# Nanobody variants against pseudoazurin

The target was pseudoazurin from Rhodobacterales: MIRTMSKREFIAASAALTGSLLMSNTAVASTKYEILMLNKDPDNSKNKMIFSPRLLKVQVGDEVSFVPTDKGHNSEIIKGMLPAGAEKWKGKINKQVDVVFDTPGFYGYQCKPHANMGMIGMIVVEGDGMLDNLEEAKSVKHRGKAKKAWKALWDEADAQGLTG

The starting nanobody, numbered sequentially rather than by an antibody scheme, was: EVQLVESGGGLVQAGGSLRLSCAASGFSIEYSRMGWYRQAPGKQRVVVASIFVSGSTVYSNSVKGRFTISRDNAKNTVYLQMNSLKPEDTAVYYCAKDKRIFGPPLPPSDAYWGQGTQVTVSS

Modelled complex:
């Protein structure tokens, strides 16, 4: 996954060099992202059972792959943390899940076996109406260490201006 | 600290092959998105190939089918096998590690870079 230097980026850069594009006038082809399912946070060895990155901003049409980098994990949407009309996912343990995002909004997901240990994450899909499910998503209750993990993740999203 | 050291460049005749190596230290390439970029004289640095944590690879159209990115996690080393080389492939080749924890992989300012290795393809 190579963003502005990806295949889309190459095409856009070449067209820009030929000088005919309006603004970036790139037909933004979808970007592919990876979220790793890990036993240990590579940036803080005290954090166990994590998604990396745990907060990801994408555009409509982008794809995310949940990569089973370490064993024992899955990725599945959390009930109530999904925009209206969006398709939920529920991956099997140790299996990669690929999700294409067509609906703007806030998508909260978890590793089911490790959710109460704080193995959670969020994808924010930018676009018109993205804030429509914000309050519903923030109202979802969590258990165990997920409570602190979600508070920290919402605080991070707020700090990055993703929530309004 | 992140360090990337490229090697394996040189002078080669058109149609020939070279294998570039990128020795990494200060992090594990197994958990990192890695890439090769190149910069021809007077041009901007552009991406050539990328290898994702999953092992998936992406190539620019100009090198697809001729170049292969790979890695050896035990040696913490990324490779670029360059076959059927053309004069247009003449450039300084750079290894890159993506700095971003999240967001799309972009732009060159969002990467750690090596010092580069020169590849010159004569006709």
């Amino acid at each position: 996954m190579i963003r502005t230097m990806s295949k889309r980026e190459f095409i856009a850069a070449s067209a820009a060099l030929t000088g005919s594009l309006l603004m970036s006038n790139t037909a933004v082809a979808s970007t592919k992202y990876e979220i790793l399912m890990l036993n240990k946070d590579p940036d803080n060895s005290k954090n166990k059972m994590i998604f990396s990155p745990r907060l990801l901003k994408v555009q409509v049409g982008d794809e995310v792959s949940f990569v089973p980098t370490d064993k024992g994990h899955n990725s599945e949407i959390i009930k109530g943390m999904l925009p209206a009309g969006a398709e939920k996912w529920k991956g099997k343990i140790n299996k990669q899940v690929d999700v294409v995002f067509d609906t703007p909004g806030f998508y909260g997901y978890q590793c089911k076996p490790h959710a109460n240990m704080g193995m959670i994450g969020m994808i924010v899909v930018e676009g018109d109406g993205m804030l429509d499910n914000l309050e519903e998503a923030k109202s979802v209750k969590h258990r165990g260490k997920a409570k602190k993990a979600w508070k920290a993740l919402w605080d991070e999203a707020d700090a990055q201006g993703l929530t309004g | 600290e992140v360090q990337l050291v490229e090697s394996g460049g040189g002078l080669v005749q058109a149609g020939g092959s070279l294998r570039l190596s990128c020795a990494a230290s200060g992090f594990s390439i197994e958990y990192s998105r890695m890439g090769w970029y190149r910069q021809a004289p007077g041009k901007q640095r552009v991406v050539v190939a990328s290898i994702f944590v999953s092992g998936s690879t992406v190539y620019s159209n100009s090198v697809k089918g001729r170049f292969t990115i790979s890695r050896d996690n035990a040696k913490n080393t990324v490779y670029l096998q360059m076959n059927s080389l053309k004069p247009e492939d003449t450039a300084v080749y750079y290894c890159a590690k993506d700095k971003r924890i999240f967001g799309p992989p972009l732009p060159p300012s969002d990467a750690y870079w090596g010092q580069g290795t020169q590849v010159t393809v004569s006709s």

All structures and binding outcomes described here were computed predictions, and none was measured experimentally.

## Contacts across the three binding loops

The first variant changed proline 104 to glycine in the binder's CDR3, and predicted affinity increased. The starting design could not be placed reliably on the target, whereas Gly104 formed a backbone-to-backbone hydrogen bond with target Lys32, a strand residue. Glycine has the amide hydrogen and flexibility that proline lacks, either of which may have permitted this pairing. The variant became the template, the best design so far and the basis for further substitutions.

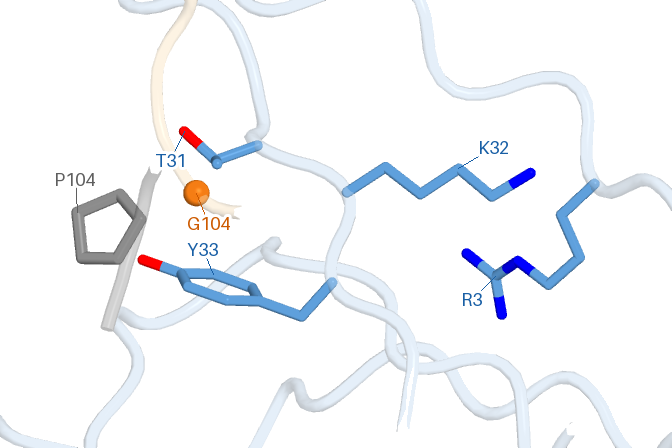
Proline 104 to glycine, with the old side chain in gray, the new residue in orange, and target Arg3, Thr31, Lys32 and Tyr33 in blue. In every panel, a dashed line is a polar contact in that particular model; the discussion ignores those that don't recur across predictions.

In CDR1, tyrosine 31 to leucine ranked lower than the template and was not kept. Tyr31 had rested against target Leu36, Leu38 and Thr69, but leucine only grazed Leu36 and Thr69. The binder also moved, separating its Ser54 from target Val67. The aromatic ring probably covered this largely nonpolar patch better than the shorter side chain could.

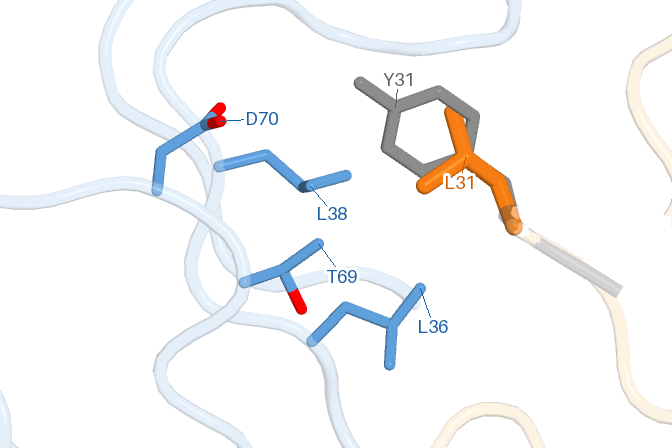
Tyrosine 31 to leucine, with target Leu36, Leu38, Thr69 and Asp70.

Changing phenylalanine 52 to glutamine in CDR2 was expected to reduce affinity greatly. Phe52 had lain against target Lys32 and Glu34, and without it no dependable binding arrangement emerged. Although both target residues are charged, their hydrocarbon stems offer a surface that may suit a flat ring better than a polar amide.

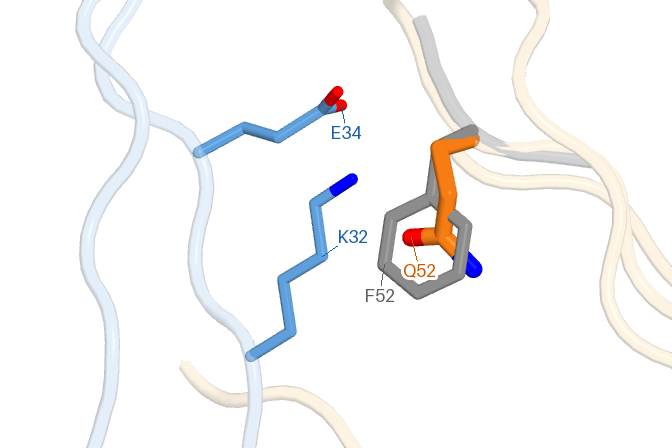
Phenylalanine 52 to glutamine, superimposed on the template's pose, with target Lys32 and Glu34.

With phenylalanine 102 changed to asparagine in CDR3, the modelled interface improved. Both residues made a main-chain hydrogen bond with the backbone of target Glu34, but the binder shifted, and packing at this position moved from target Pro53 to Glu34. A smaller residue may have fitted more easily beside the strand. Asn102 joined Gly104 in the template.

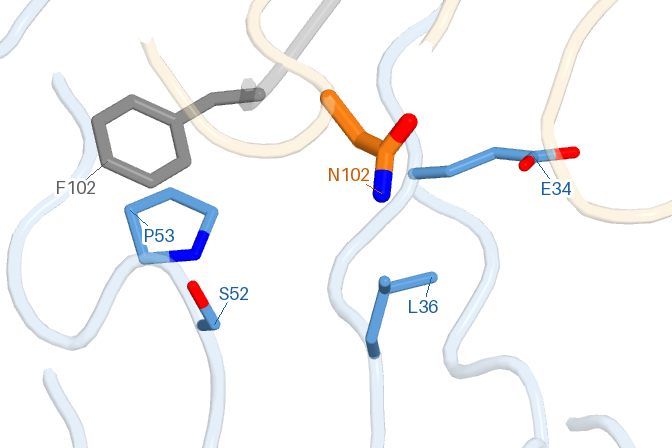
Phenylalanine 102 to asparagine, with target Glu34, Leu36, Ser52 and Pro53.

## CDR2 and the target strands

A variant changing phenylalanine 52 to proline ranked far lower. The template's ring still lay across target Lys32 and Glu34, whereas the variant had no reliable placement. Proline may have distorted the backbone, but the similar result with glutamine pointed to loss of the ring as a shared cause.

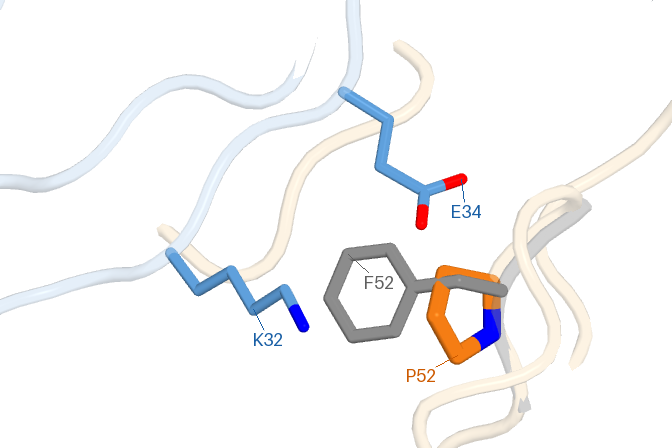
Phenylalanine 52 to proline, overlaid on the template's pose, with target Lys32 and Glu34.

When serine 54 was changed to lysine, predicted affinity decreased sharply. Ser54 had hydrogen-bonded to target Glu34 through both backbone and side chain while sitting against target Val67. With lysine, the complex could not be modelled with confidence. A positive charge might seem suited to a nearby glutamate, but the site apparently favored a short side chain, and serine was retained.

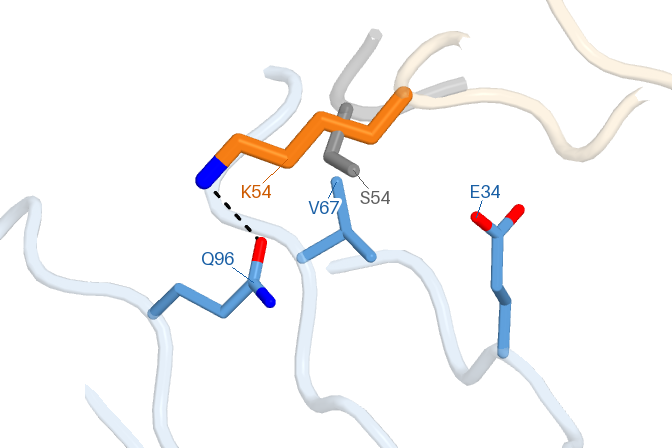
Serine 54 to lysine, with target Glu34, Val67 and Gln96.

## The proline-rich stretch of CDR3

The substitution of leucine 106 to alanine reduced predicted binding. Leu106 had only brushed target Met5 and Phe10, and alanine made no consistent contact. However, the binder moved, and its Asn102 lost both the backbone hydrogen bond and the packing with target Glu34. The cost therefore seemed indirect, perhaps arising from a change in loop shape.

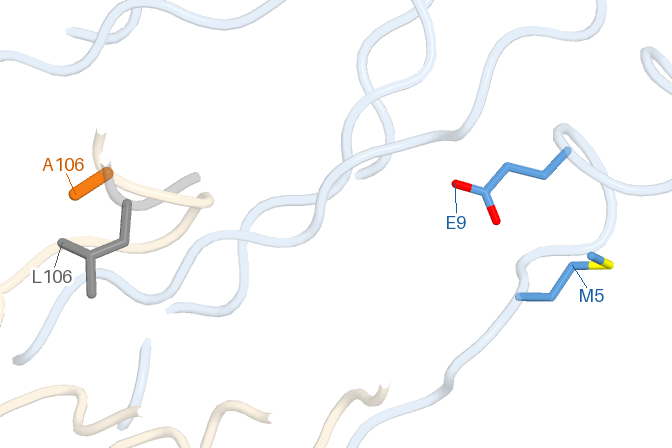
Leucine 106 to alanine, with target Met5 and Glu9.

Changing proline 105 to tyrosine caused the modelled interface to deteriorate severely. Pro105 had leaned on target Phe10, while the tyrosine variant found no convincing position on the target. Proline restricts the backbone, and a larger ring may have been no replacement for that restraint.

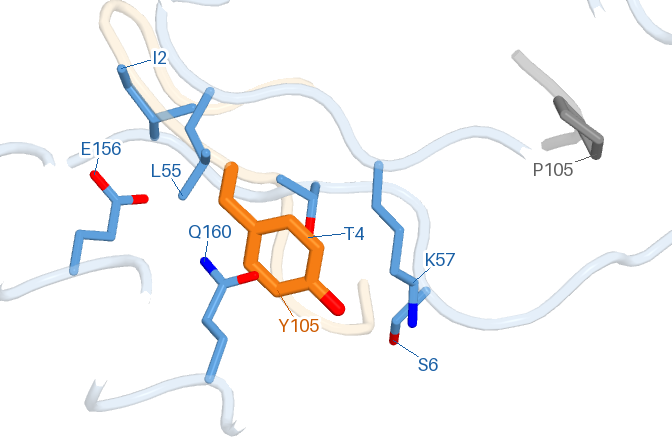
Proline 105 to tyrosine, superimposed on the template's pose, with target residues including Ile2, Thr4, Leu55 and Lys57.

Further along the loop, proline 108 to histidine ranked far lower. Neither residue held a persistent contact with the target, so the contacts did not explain the result. The binder did shift, which would be consistent with a structural role for this proline.

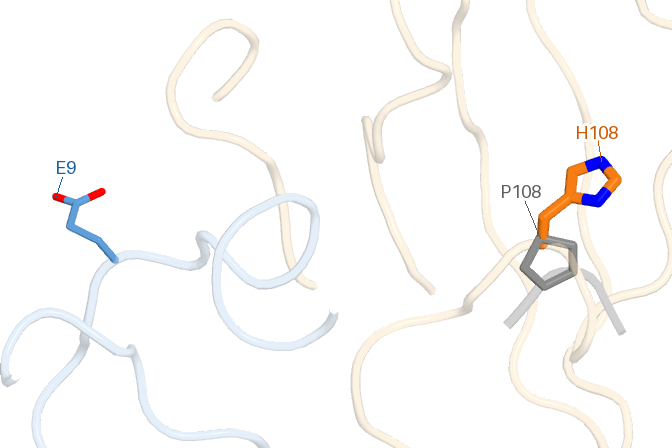
Proline 108 to histidine, with target Glu9.

The next variant combined serine 54 to arginine in CDR2 with proline 107 to alanine in CDR3, and predicted binding was greatly reduced. In the template, Ser54 engaged target Glu34 and Val67, and Pro107 lightly touched target Met5 and Lys7. The variant could not be positioned reliably. Arginine may have met the same difficulty as lysine at position 54, although its effect could not be separated from the loss of the proline.

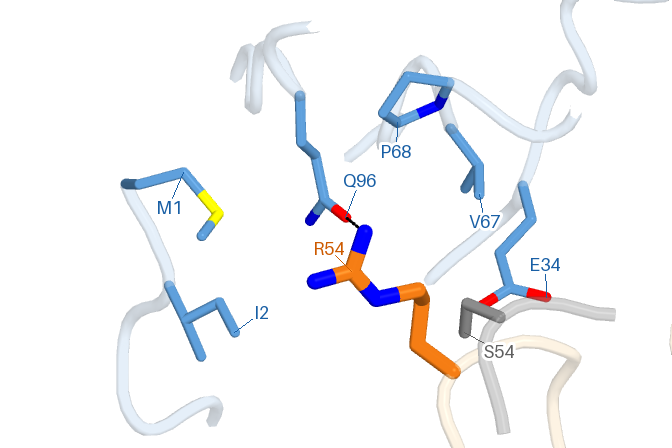
Serine 54 to arginine, with target residues including Glu34, Val67, Pro68 and Gln96.

Changing proline 105 to methionine was expected to reduce affinity substantially. Packing against target Phe10 disappeared with no stable contact in its place, and as the binder moved, its Asn102 lost its hydrogen bond and packing with target Glu34. As with tyrosine, the result suggested that proline helped hold the loop in shape. The template remained as it was.

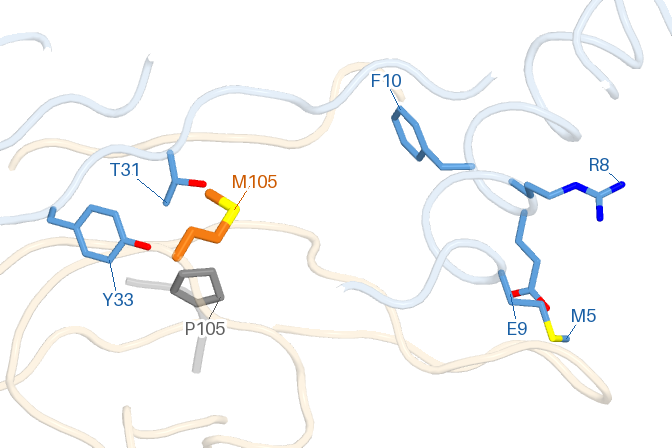
Proline 105 to methionine, with target residues including Met5, Phe10, Thr31 and Tyr33.

## The strand around target Glu34 and the neighboring loops

Glutamate 30 to arginine in CDR1 was paired with asparagine 102 to tyrosine in CDR3, and predicted affinity increased. Glu30 had lacked a regular partner, whereas Arg30 formed a salt bridge with target Asp70, lay against target Thr69 and hydrogen-bonded to the Thr69 backbone. In the altered pose, Tyr102 contacted target Pro53 and Leu56 instead of bonding to Glu34. The charge reversal plausibly suited the acidic target loop, but neither substitution was tested alone. Both entered the template.

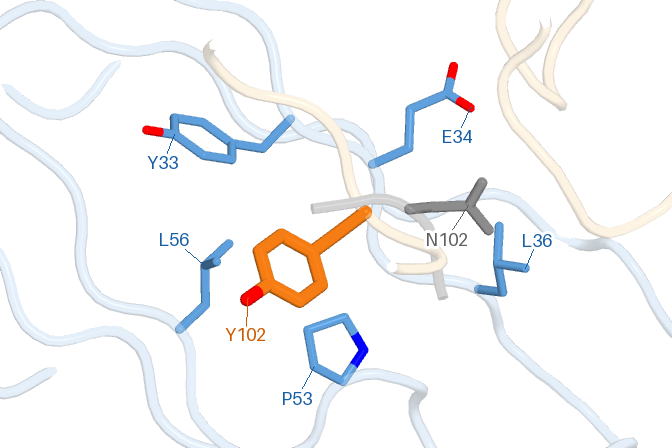
Asparagine 102 to tyrosine, with target Tyr33, Glu34, Leu36, Pro53 and Leu56.

A variant carrying valine 53 to leucine in CDR2 and glycine 103 to tyrosine in CDR3 ranked far below this new template. Val53 had made a backbone hydrogen bond to target Glu34 and rested on target Leu36, while Gly103 had skimmed target Lys32, Tyr33 and Glu34. No trustworthy arrangement was obtained for the variant. Added bulk at either position could have crowded the strand.

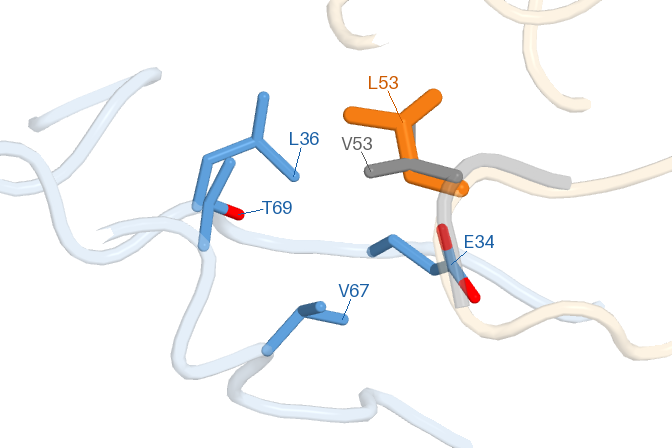
Valine 53 to leucine, overlaid on the template's pose, with target Glu34, Leu36, Val67 and Thr69.

Within CDR3, glycine 103 to histidine together with proline 105 to tyrosine reduced predicted binding. Contacts at both positions remained marginal: His103 grazed target Tyr33 and Pro53, and Tyr105 brushed target Thr31, where proline had also reached Tyr33. The repositioned binder gained packing between its Tyr31 and target Leu36, but lost that between its Arg30 and target Thr69, along with the backbone bond from Gly104 to target Lys32. These losses may have outweighed the gain, and neither substitution was kept.

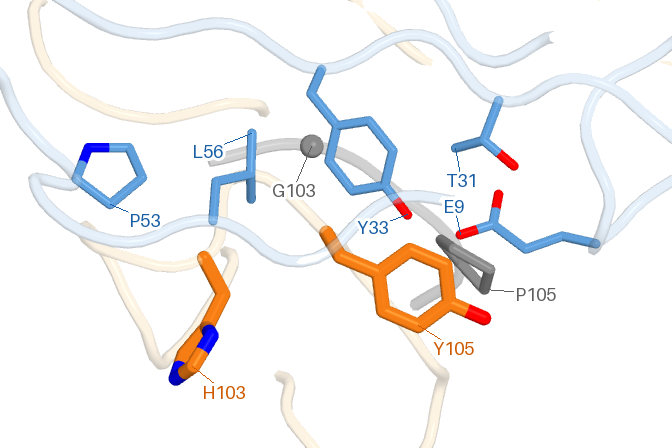
Glycine 103 to histidine and proline 105 to tyrosine, with the template laid onto the new pose beside target Glu9, Thr31, Tyr33, Pro53 and Leu56.

When valine 53 was changed to asparagine in CDR2, the modelled interface deteriorated markedly. Asn53 preserved the backbone hydrogen bond to target Glu34 and the contact with target Leu36, so the local contacts offered little explanation. A polar amide was probably a poorer neighbor for leucine, and the accompanying shift broke the backbone bond between binder Gly104 and target Lys32. Valine was retained.

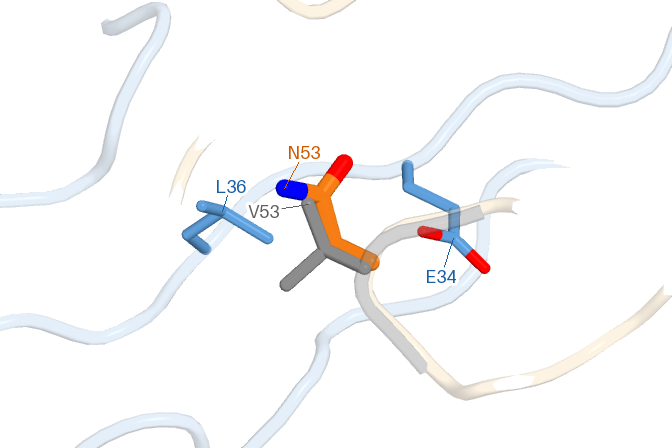
Valine 53 to asparagine, with the template laid onto the new pose beside target Glu34 and Leu36.

Serine 32 to tyrosine in CDR1, combined with valine 58 to glutamate in CDR2, was expected to enhance affinity. Binder Ser32 had made no lasting contact, whereas in the adjusted pose Tyr32 hydrogen-bonded to Asp43 in a target loop. Position 58 had no steady partner before or after. The longer reach of tyrosine was the more visible explanation, though a contribution from Glu58 could not be excluded. Both were carried forward.

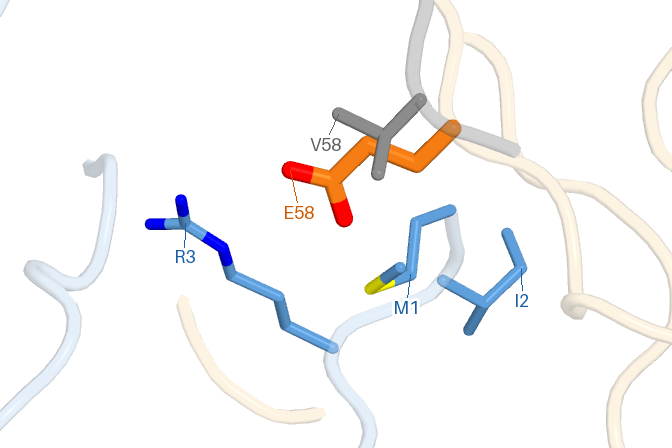
Valine 58 to glutamate, with target Met1, Ile2 and Arg3.

With tyrosine 102 changed to glycine in CDR3, predicted affinity increased greatly. Tyr102 had pressed against target Pro53 and Leu56, while glycine only skirted target Glu34, Leu36, Ser52 and Pro53. The gains appeared elsewhere as the binder resettled: its Ile101 met target Asp43 and formed a backbone hydrogen bond to target Ser52, and its Val53 packed against target Glu34. Binder Ser54 gave up its side-chain hydrogen bond to Glu34. Removing the ring may have let neighboring residues approach the target, in keeping with the earlier advantage of asparagine over phenylalanine. Tyrosine had ranked higher here only in company with Arg30.

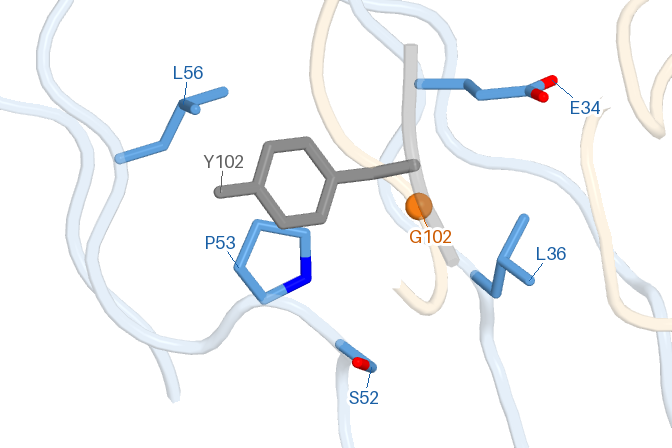
Tyrosine 102 to glycine, with target Glu34, Leu36, Ser52, Pro53 and Leu56.

## The assembled interface

The best design overall was this last variant, which differed from the start by Arg30, Tyr32, Glu58, Gly102 and Gly104. It ranked far higher than the starting nanobody, and its interface was predicted with confidence.

Its sequence was: EVQLVESGGGLVQAGGSLRLSCAASGFSIRYYRMGWYRQAPGKQRVVVASIFVSGSTEYSNSVKGRFTISRDNAKNTVYLQMNSLKPEDTAVYYCAKDKRIGGGPLPPSDAYWGQGTQVTVSS

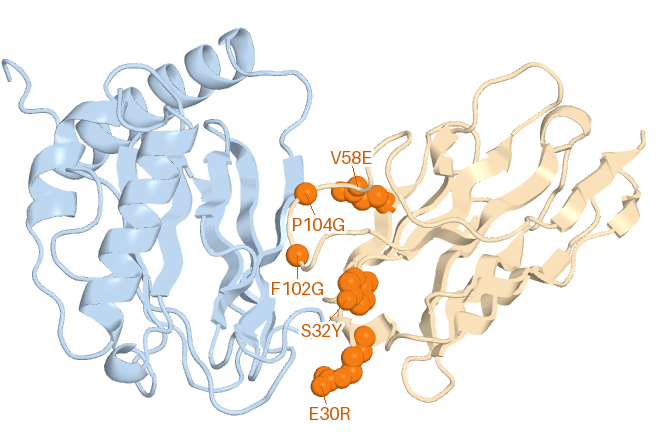
The whole final complex, with the target in pale blue, the binder in pale orange and the side chains that differ from the start as orange spheres.

The predictions favored a binder that engaged the target strand bearing Lys32, Glu34 and Leu36 from several directions. In CDR2, this meant aromatic Phe52 across target Lys32 and Glu34, compact nonpolar Val53 against target Leu36, and small Ser54 beside target Val67. Target Glu34 was the hub, hydrogen-bonding with the backbones of binder Val53, Ser54 and Gly103 and forming a salt bridge with binder Arg33. Binder Ser56 added a hydrogen bond to target Lys32, and binder Ile101 lay among target Leu36, Pro42, Asp43 and Ser52, although Arg33, Ser56 and Ile101 were never varied.

In CDR1, the favored designs had a positive residue at position 30 facing target Asp70, an aromatic ring at 31 over target Leu38, Pro42 and Thr69, and a long hydrogen-bond donor at 32 reaching target Asp43. The evidence for positions 30 and 32 came only from paired substitutions. In CDR3, the predictions preferred glycines at 102 to 104, followed by an intact proline-rich stretch with Pro105 against target Thr31. They disfavored removing the ring at binder position 31 or 52, placing a polar residue at 53 or a long cationic one at 54, keeping a bulky ring at 102, and replacing Pro105, Leu106 or Pro108.